# Fitting a nanobody to the alkaline shock family protein YloU

How can a binder cover a greasy patch while satisfying the charges around it? This site on YloU, a putative alkaline shock family protein from Deinococcales, poses that problem. Its helices present methionine, valine and leucine beside aspartates, and a nearby loop carries lysine, arginine and glycine.

Target: MAEVDISKDVLLGIASMTLDQITGLEPINPPVKVGEVLSGKRSKGLKVEVSGKEAVFDLTVNVDFGANIVKVCQAAQKAVVENVELMTGMKVRAVNITVHGICVPKTA

Starting nanobody: QVQLQESGGGLVQPGGSLRLSCAASGSISSLLAVGWYRQPPGKQREWVATIFYNGHTRYADSVKGRFAISRDNAKNTVYLQMNDLKPEDTAVYYCNALRRSDKSWGQGTQVTVSS

Backbone model:
């Protein structure tokens, strides 16, 4: 792509789809029914700040109980950097992850 | 909003092959990414593969080397070629499409791998 302004919505969309790829990581906003479209807005708890051609992501997630939190979050950080830079050409300066909660496995 | 319809699921023997299709309303060239996910019986949904608008692909480790995702812009369809199927591949398979920040899910197609 030539010189293109990349909206925050596109950046957050890429981040949201990327987080879906990480085993052991859950969104803080549970999905509605599969096949249902409620909102086209960005995922809750995901923010991005853009300065020039650099971006800083602030992502809030839940982590599954028993998952290695550090490895899961590091995998998420690496994947977000790779996909955003690959798809947009922007430089990702940081991906900050806040673990909101730990999802407890179902007993049934 | 993009509407999606999966097809191509069915019953297949271990070692067999299936090709899943994800047909989109409107042009798939406007989509940033299309992903395949699956939900095995009694388990949570898991990611399988993604194809991005620039043609790059990503795969979950459990399917790498056996599955291939591709797209056909003329048919507005994304495919998942599944080879060397195993019983653990049994699941409802869903496609998901991203346009800007909007995500859309299809209704799912059942894949059953049994001897």

All structures and binding outcomes here come from computational prediction, not experiment. Positions are numbered sequentially along each chain, not by an antibody scheme. Each step makes one mutation in the reference, the best binder so far.

## Step 1: A to I at position 97

Binder A97, in CDR3, has no steady contact with the target. What does isoleucine do to predicted affinity?

Result: It lowers it. The variant cannot be placed reliably on the target, so its contacts offer no explanation. The branched side chain may disturb the base of the loop.

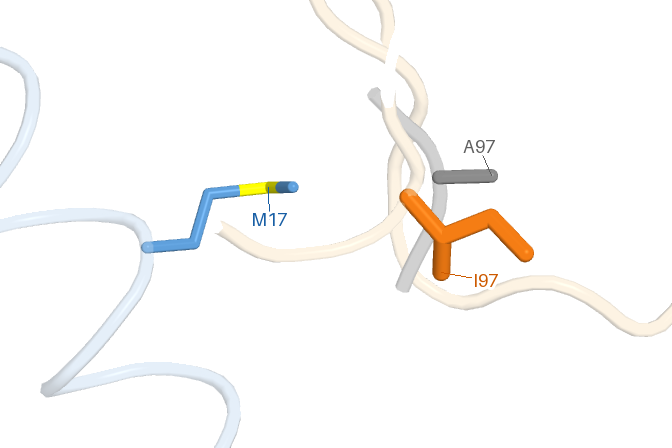
A to I at position 97, overlaid on the reference pose near target M17, with the old side chain gray, the new one orange and the target blue. Dashes in these pictures mark polar contacts in a single prediction; the description keeps to bonds found in a majority of the models.

## Step 2: R to G at position 100

Binder R100, in CDR3, only grazes target D9 and G13. What is the binding consequence of glycine?

Result: Enhanced predicted binding, and this becomes the reference. G100 lightly brushes target D9, V10 and G13, while binder R58 gains a salt bridge to target E82. Losing a long, little-used side chain may let the loop settle against the helix.

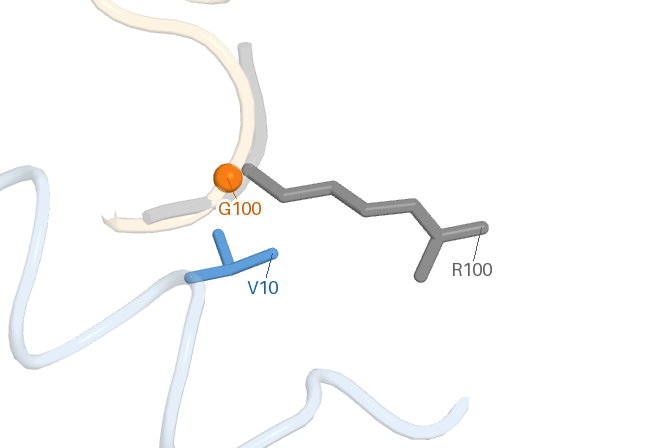
R to G at position 100, beside target V10.

## Step 3: S to R at position 101

Binder S101, in CDR3, lies loosely against target D9, G13, G40, K41 and S43. Does arginine help or harm?

Result: Neither, by prediction, so the reference stays. R101 rests against target D9 and forms a salt bridge with it. The cost of desolvating and ordering arginine may cancel that gain.

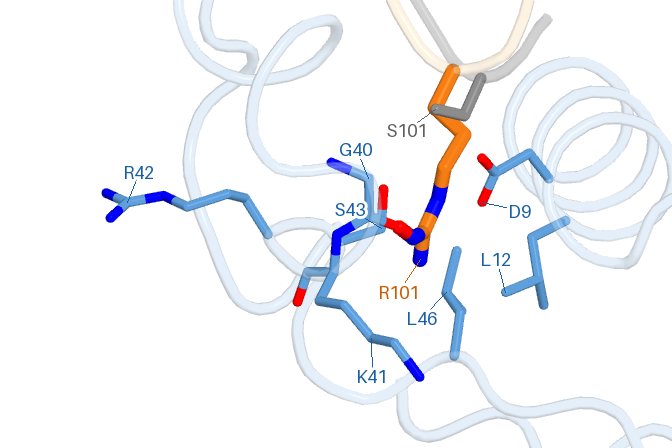
S to R at position 101, with target D9, L12 and G40 through S43.

## Step 4: S to Q at position 101

The same lightly engaged serine becomes a longer, uncharged polar residue. How does glutamine alter the interaction?

Result: The modelled interaction is about as strong, and serine stays. Q101 hydrogen-bonds to target D9 and lies against D9 and L12, while binder F52 reaches target M17. These contacts may only repay the cost of fixing a flexible side chain.

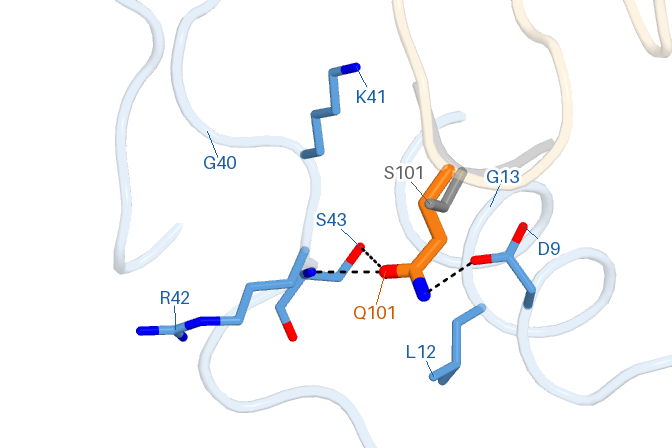
S to Q at position 101, with target D9, L12, G13 and G40 through S43.

## Step 5: F to L at position 52

Binder F52, in CDR2, rests on target N83, L86 and M87. Is leucine a gain-of-affinity mutation?

Result: Yes, predicted affinity improves, and the reference now carries G100 and L52. Leucine contacts target M17 and M87, and binder S101 gains backbone and side-chain hydrogen bonds to target D9. Binder A33 loosens from M17, and the R58 salt bridge disappears. The smaller hydrophobe probably fits the methionines better, reseating the binder.

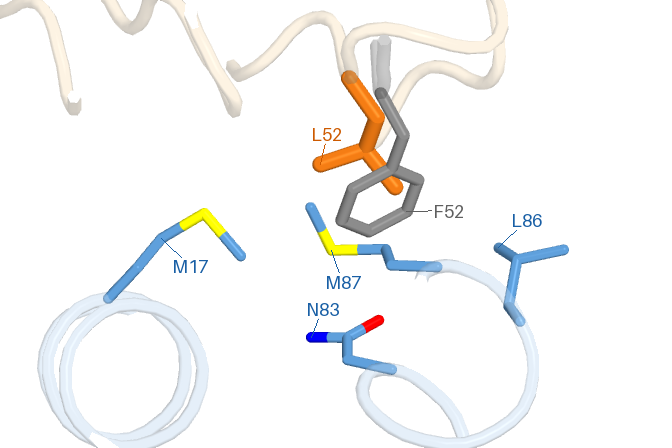
F to L at position 52, with target M17, N83, L86 and M87.

## Step 6: Y to N at position 53

Binder Y53, in CDR2, lies against target M87 and hydrogen-bonds to its backbone. What does asparagine do to affinity?

Result: It lowers predicted affinity, so tyrosine stays. N53 hardly reaches M87, and the hydrogen bond is gone. Asparagine is probably too short to replace either the ring or its hydroxyl.

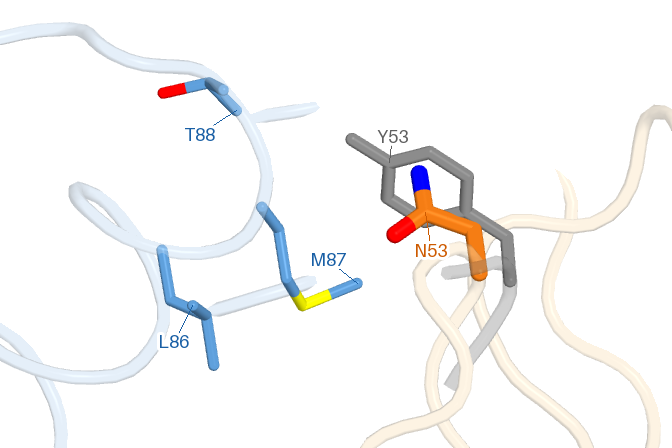
Y to N at position 53, with target L86, M87 and T88.

## Step 7: A to R at position 33

Binder A33, in CDR1, just brushes target M17. What is the binding consequence of arginine?

Result: Greatly reduced predicted binding, and alanine stays. No trustworthy bound arrangement emerges. A long, charged side chain plausibly finds neither room nor a partner beside the methionine.

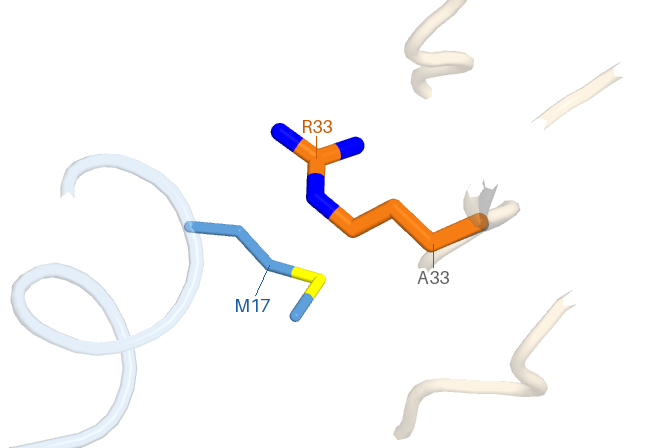
A to R at position 33, overlaid on the reference pose near target M17.

## Step 8: S to W at position 101

Binder S101 now touches target D9 and hydrogen-bonds to it through both backbone and side chain. Does tryptophan help or harm?

Result: Neither, in the prediction, and serine is kept. W101 spreads across target D9, L12, G13, S16, R42, S43 and L46 but gives up the hydrogen bonds. Broad contact seems to compensate for them without exceeding them.

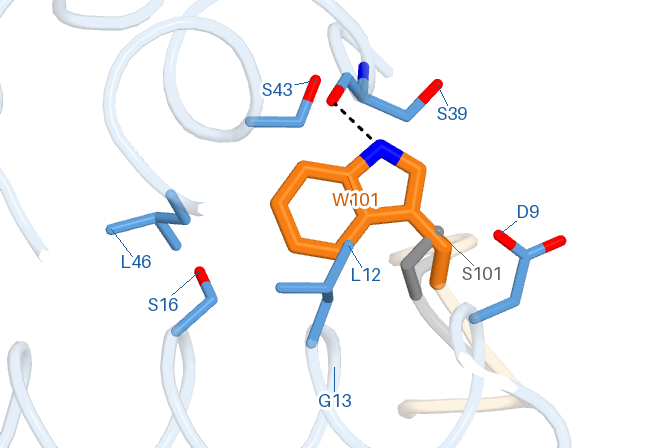
S to W at position 101, with target D9, L12, G13, S16, S43 and L46.

## Step 9: K to H at position 103

Binder K103, in CDR3, hydrogen-bonds to target S16 and forms a salt bridge with D20. How does histidine alter the interaction?

Result: The predicted interaction is enhanced, and H103 joins the reference. It loses the salt bridge but keeps the S16 bond, contacts target M17 and R42, and makes a backbone hydrogen bond with G40. Binder S101 adds contact with target L12 and a backbone bond with R42. The compact ring apparently lets CDR3 engage the helix and loop together.

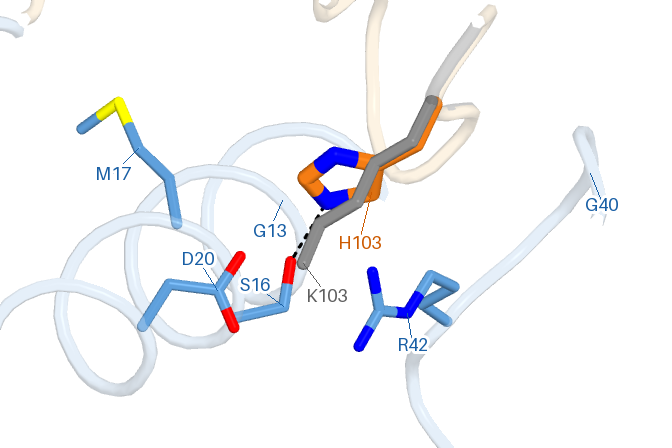
K to H at position 103, with target S16, M17, D20, G40 and R42.

## Step 10: N to Y at position 54

Binder N54, in CDR2, makes only glancing contact with target L86. Is tyrosine a gain-of-affinity mutation?

Result: No, it reduces predicted affinity, and asparagine stays. Y54 lies against target L86 and M87, which looks favorable, so the contacts do not explain the loss. Asparagine may better suit the turn of the loop.

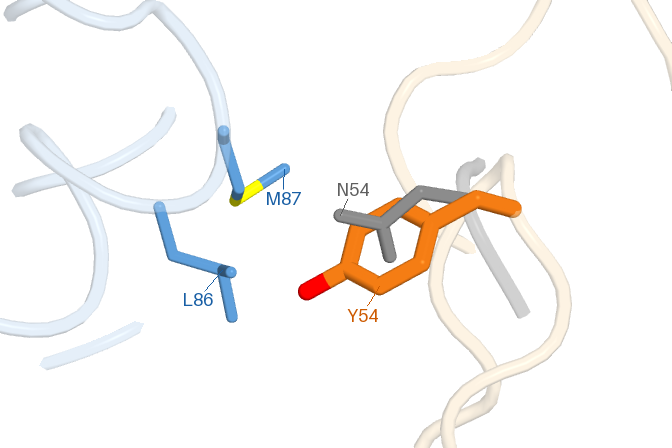
N to Y at position 54, with target L86 and M87.

## Step 11: L to Q at position 52

Binder L52 sits against target M17 and M87. What does glutamine, similar in size but polar, do to affinity?

Result: It sharply lowers predicted affinity, so leucine remains. Q52 hydrogen-bonds to target N83 and still touches M87, but loses M17. Binder S101 also loses its backbone bond with target R42. An amide is probably a poor partner for this greasy surface.

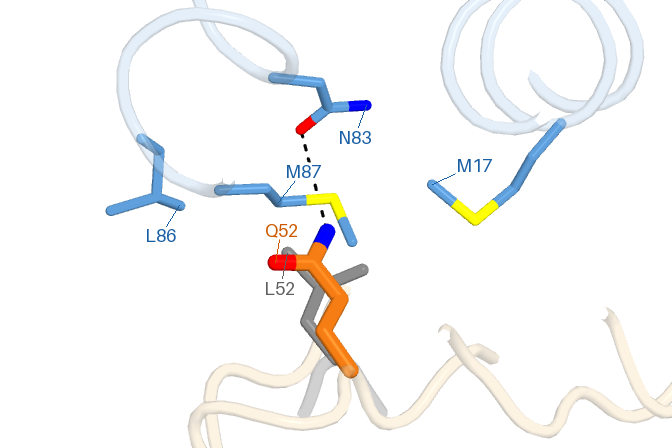
L to Q at position 52, with target M17, N83, L86 and M87.

## Step 12: D to S at position 102

Binder D102, in CDR3, touches target G40 and holds K41 through a salt bridge and a hydrogen bond to its backbone. It also sits near the like charge of target D9. What is the binding consequence of serine?

Result: Essentially unaltered predicted binding, and aspartate stays. S102 only skims G40 and K41, and binder W105 loses contact with target V37. Relief from the D9 repulsion may offset these losses.

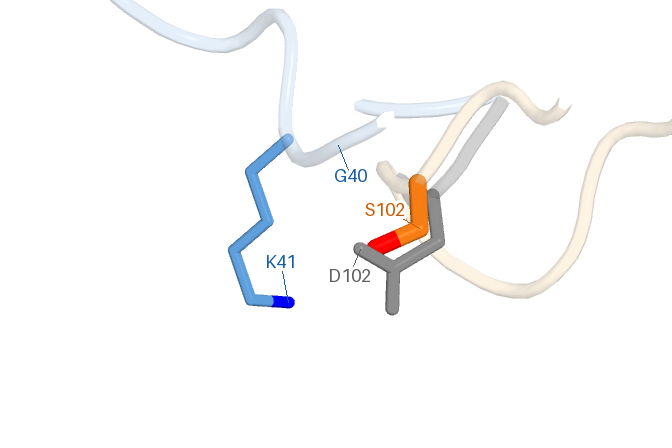
D to S at position 102, with target G40 and K41.

## Step 13: L to I at position 32

Binder L32, in CDR1, rests against target V10. Does its isomer isoleucine help or harm?

Result: It harms predicted binding greatly, and leucine stays. I32 keeps V10 and adds target M87, so the contacts leave the drop unexplained. Branching next to the backbone may strain CDR1.

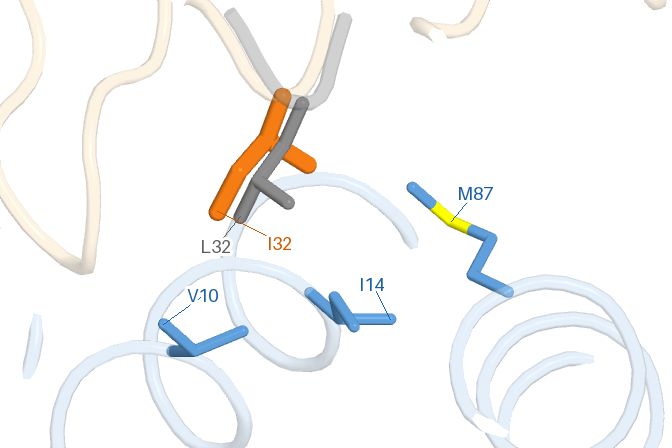
L to I at position 32, with target V10, I14 and M87.

## Step 14: S to Y at position 101

Binder S101 now hydrogen-bonds to target D9, K41 and R42 and touches L12. How does tyrosine alter the interaction?

Result: The predicted interaction is greatly diminished, and serine remains. Y101 keeps a backbone bond with target D9, contacts D9, L12, G13 and R42, and hydrogen-bonds to the S43 backbone. However, the binder shifts, and its H103 loses target S16, G40 and R42. Since the larger tryptophan is tolerated alongside K103, size alone is an unlikely cause. Tyrosine may instead disrupt the network that forms with H103.

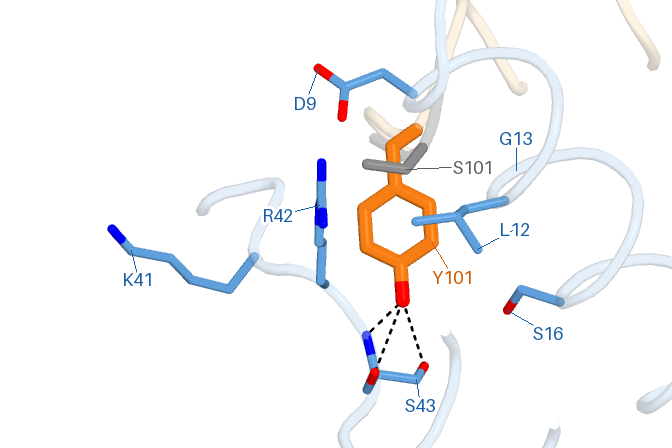
S to Y at position 101, with target D9, L12, G13, S16 and K41 through S43.

## Step 15: G to R at position 100

Binder G100 lightly brushes target D9, V10 and G13. Is restoring the original arginine a gain-of-affinity mutation?

Result: No, predicted affinity falls steeply, and glycine stays. R100 hydrogen-bonds to target S7 and contacts V10, but binder S101 loses its hydrogen bonds to target D9. As in step 2, glycine seems to permit a loop position that arginine hinders.

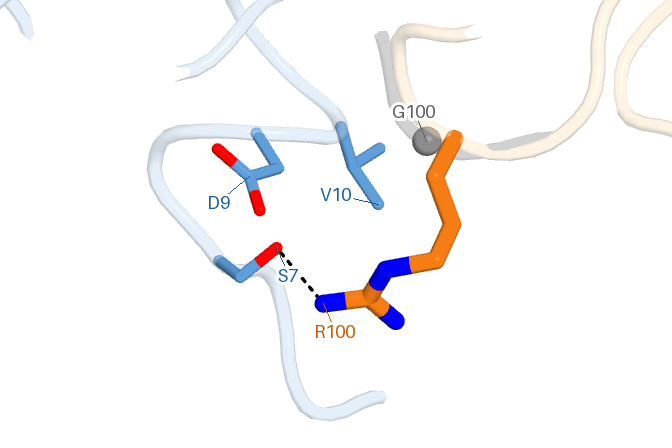
G to R at position 100, with target S7, D9 and V10.

## Step 16: L to F at position 98

Binder L98, in CDR3, sits against target G13 and M17. What does phenylalanine do to affinity?

Result: It lowers predicted affinity severely, and leucine stays. The complex cannot be modelled with any certainty. Target G13 has no side chain, allowing a close approach that a rigid ring probably obstructs.

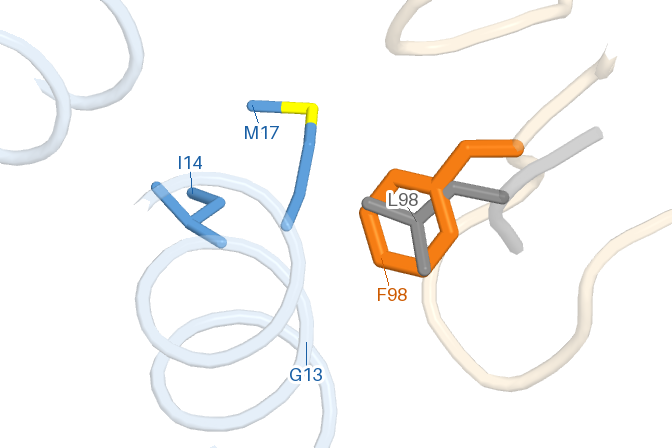
L to F at position 98, with target G13, I14 and M17.

## The best design

The best design carries R to G at position 100, F to L at position 52 and K to H at position 103. It is predicted to bind far better than the starting nanobody, with a confidently modelled interface.

Final sequence: QVQLQESGGGLVQPGGSLRLSCAASGSISSLLAVGWYRQPPGKQREWVATILYNGHTRYADSVKGRFAISRDNAKNTVYLQMNDLKPEDTAVYYCNALRGSDHSWGQGTQVTVSS

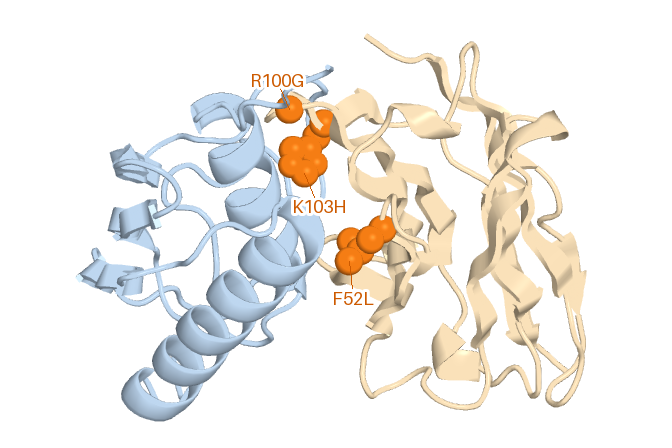
The final complex, with the target pale blue, the binder pale orange and side chains that differ from the start as orange spheres.

## What this target wants from a binder

Over target V10, G13, M17 and M87, the predictions favor closely fitted aliphatic side chains: leucine at binder positions 32, 52 and 98, and alanine at 33. Tyrosine at 53 supplies both contact with M87 and a bond to its backbone.

Between the target's helix and loop, they favor a compact, hydrogen-bonding CDR3. Binder G100 appears to make room, S101 links target D9 to K41 and R42, and H103 links S16 to G40 and R42. Position 102 accepts aspartate or serine. Binder Y37, W47, H56, R58 and W105 also meet the target, but their importance is untested.

The predictions disfavor added bulk at binder positions 33, 54, 97, 98 and 100, glutamine at 52, asparagine at 53, isoleucine at 32, and tyrosine at 101 alongside H103. An extra contact or salt bridge is no guarantee of stronger predicted binding. This site appears to reward side chains that fit the methionine patch and let the CDR3 backbone make its hydrogen bonds.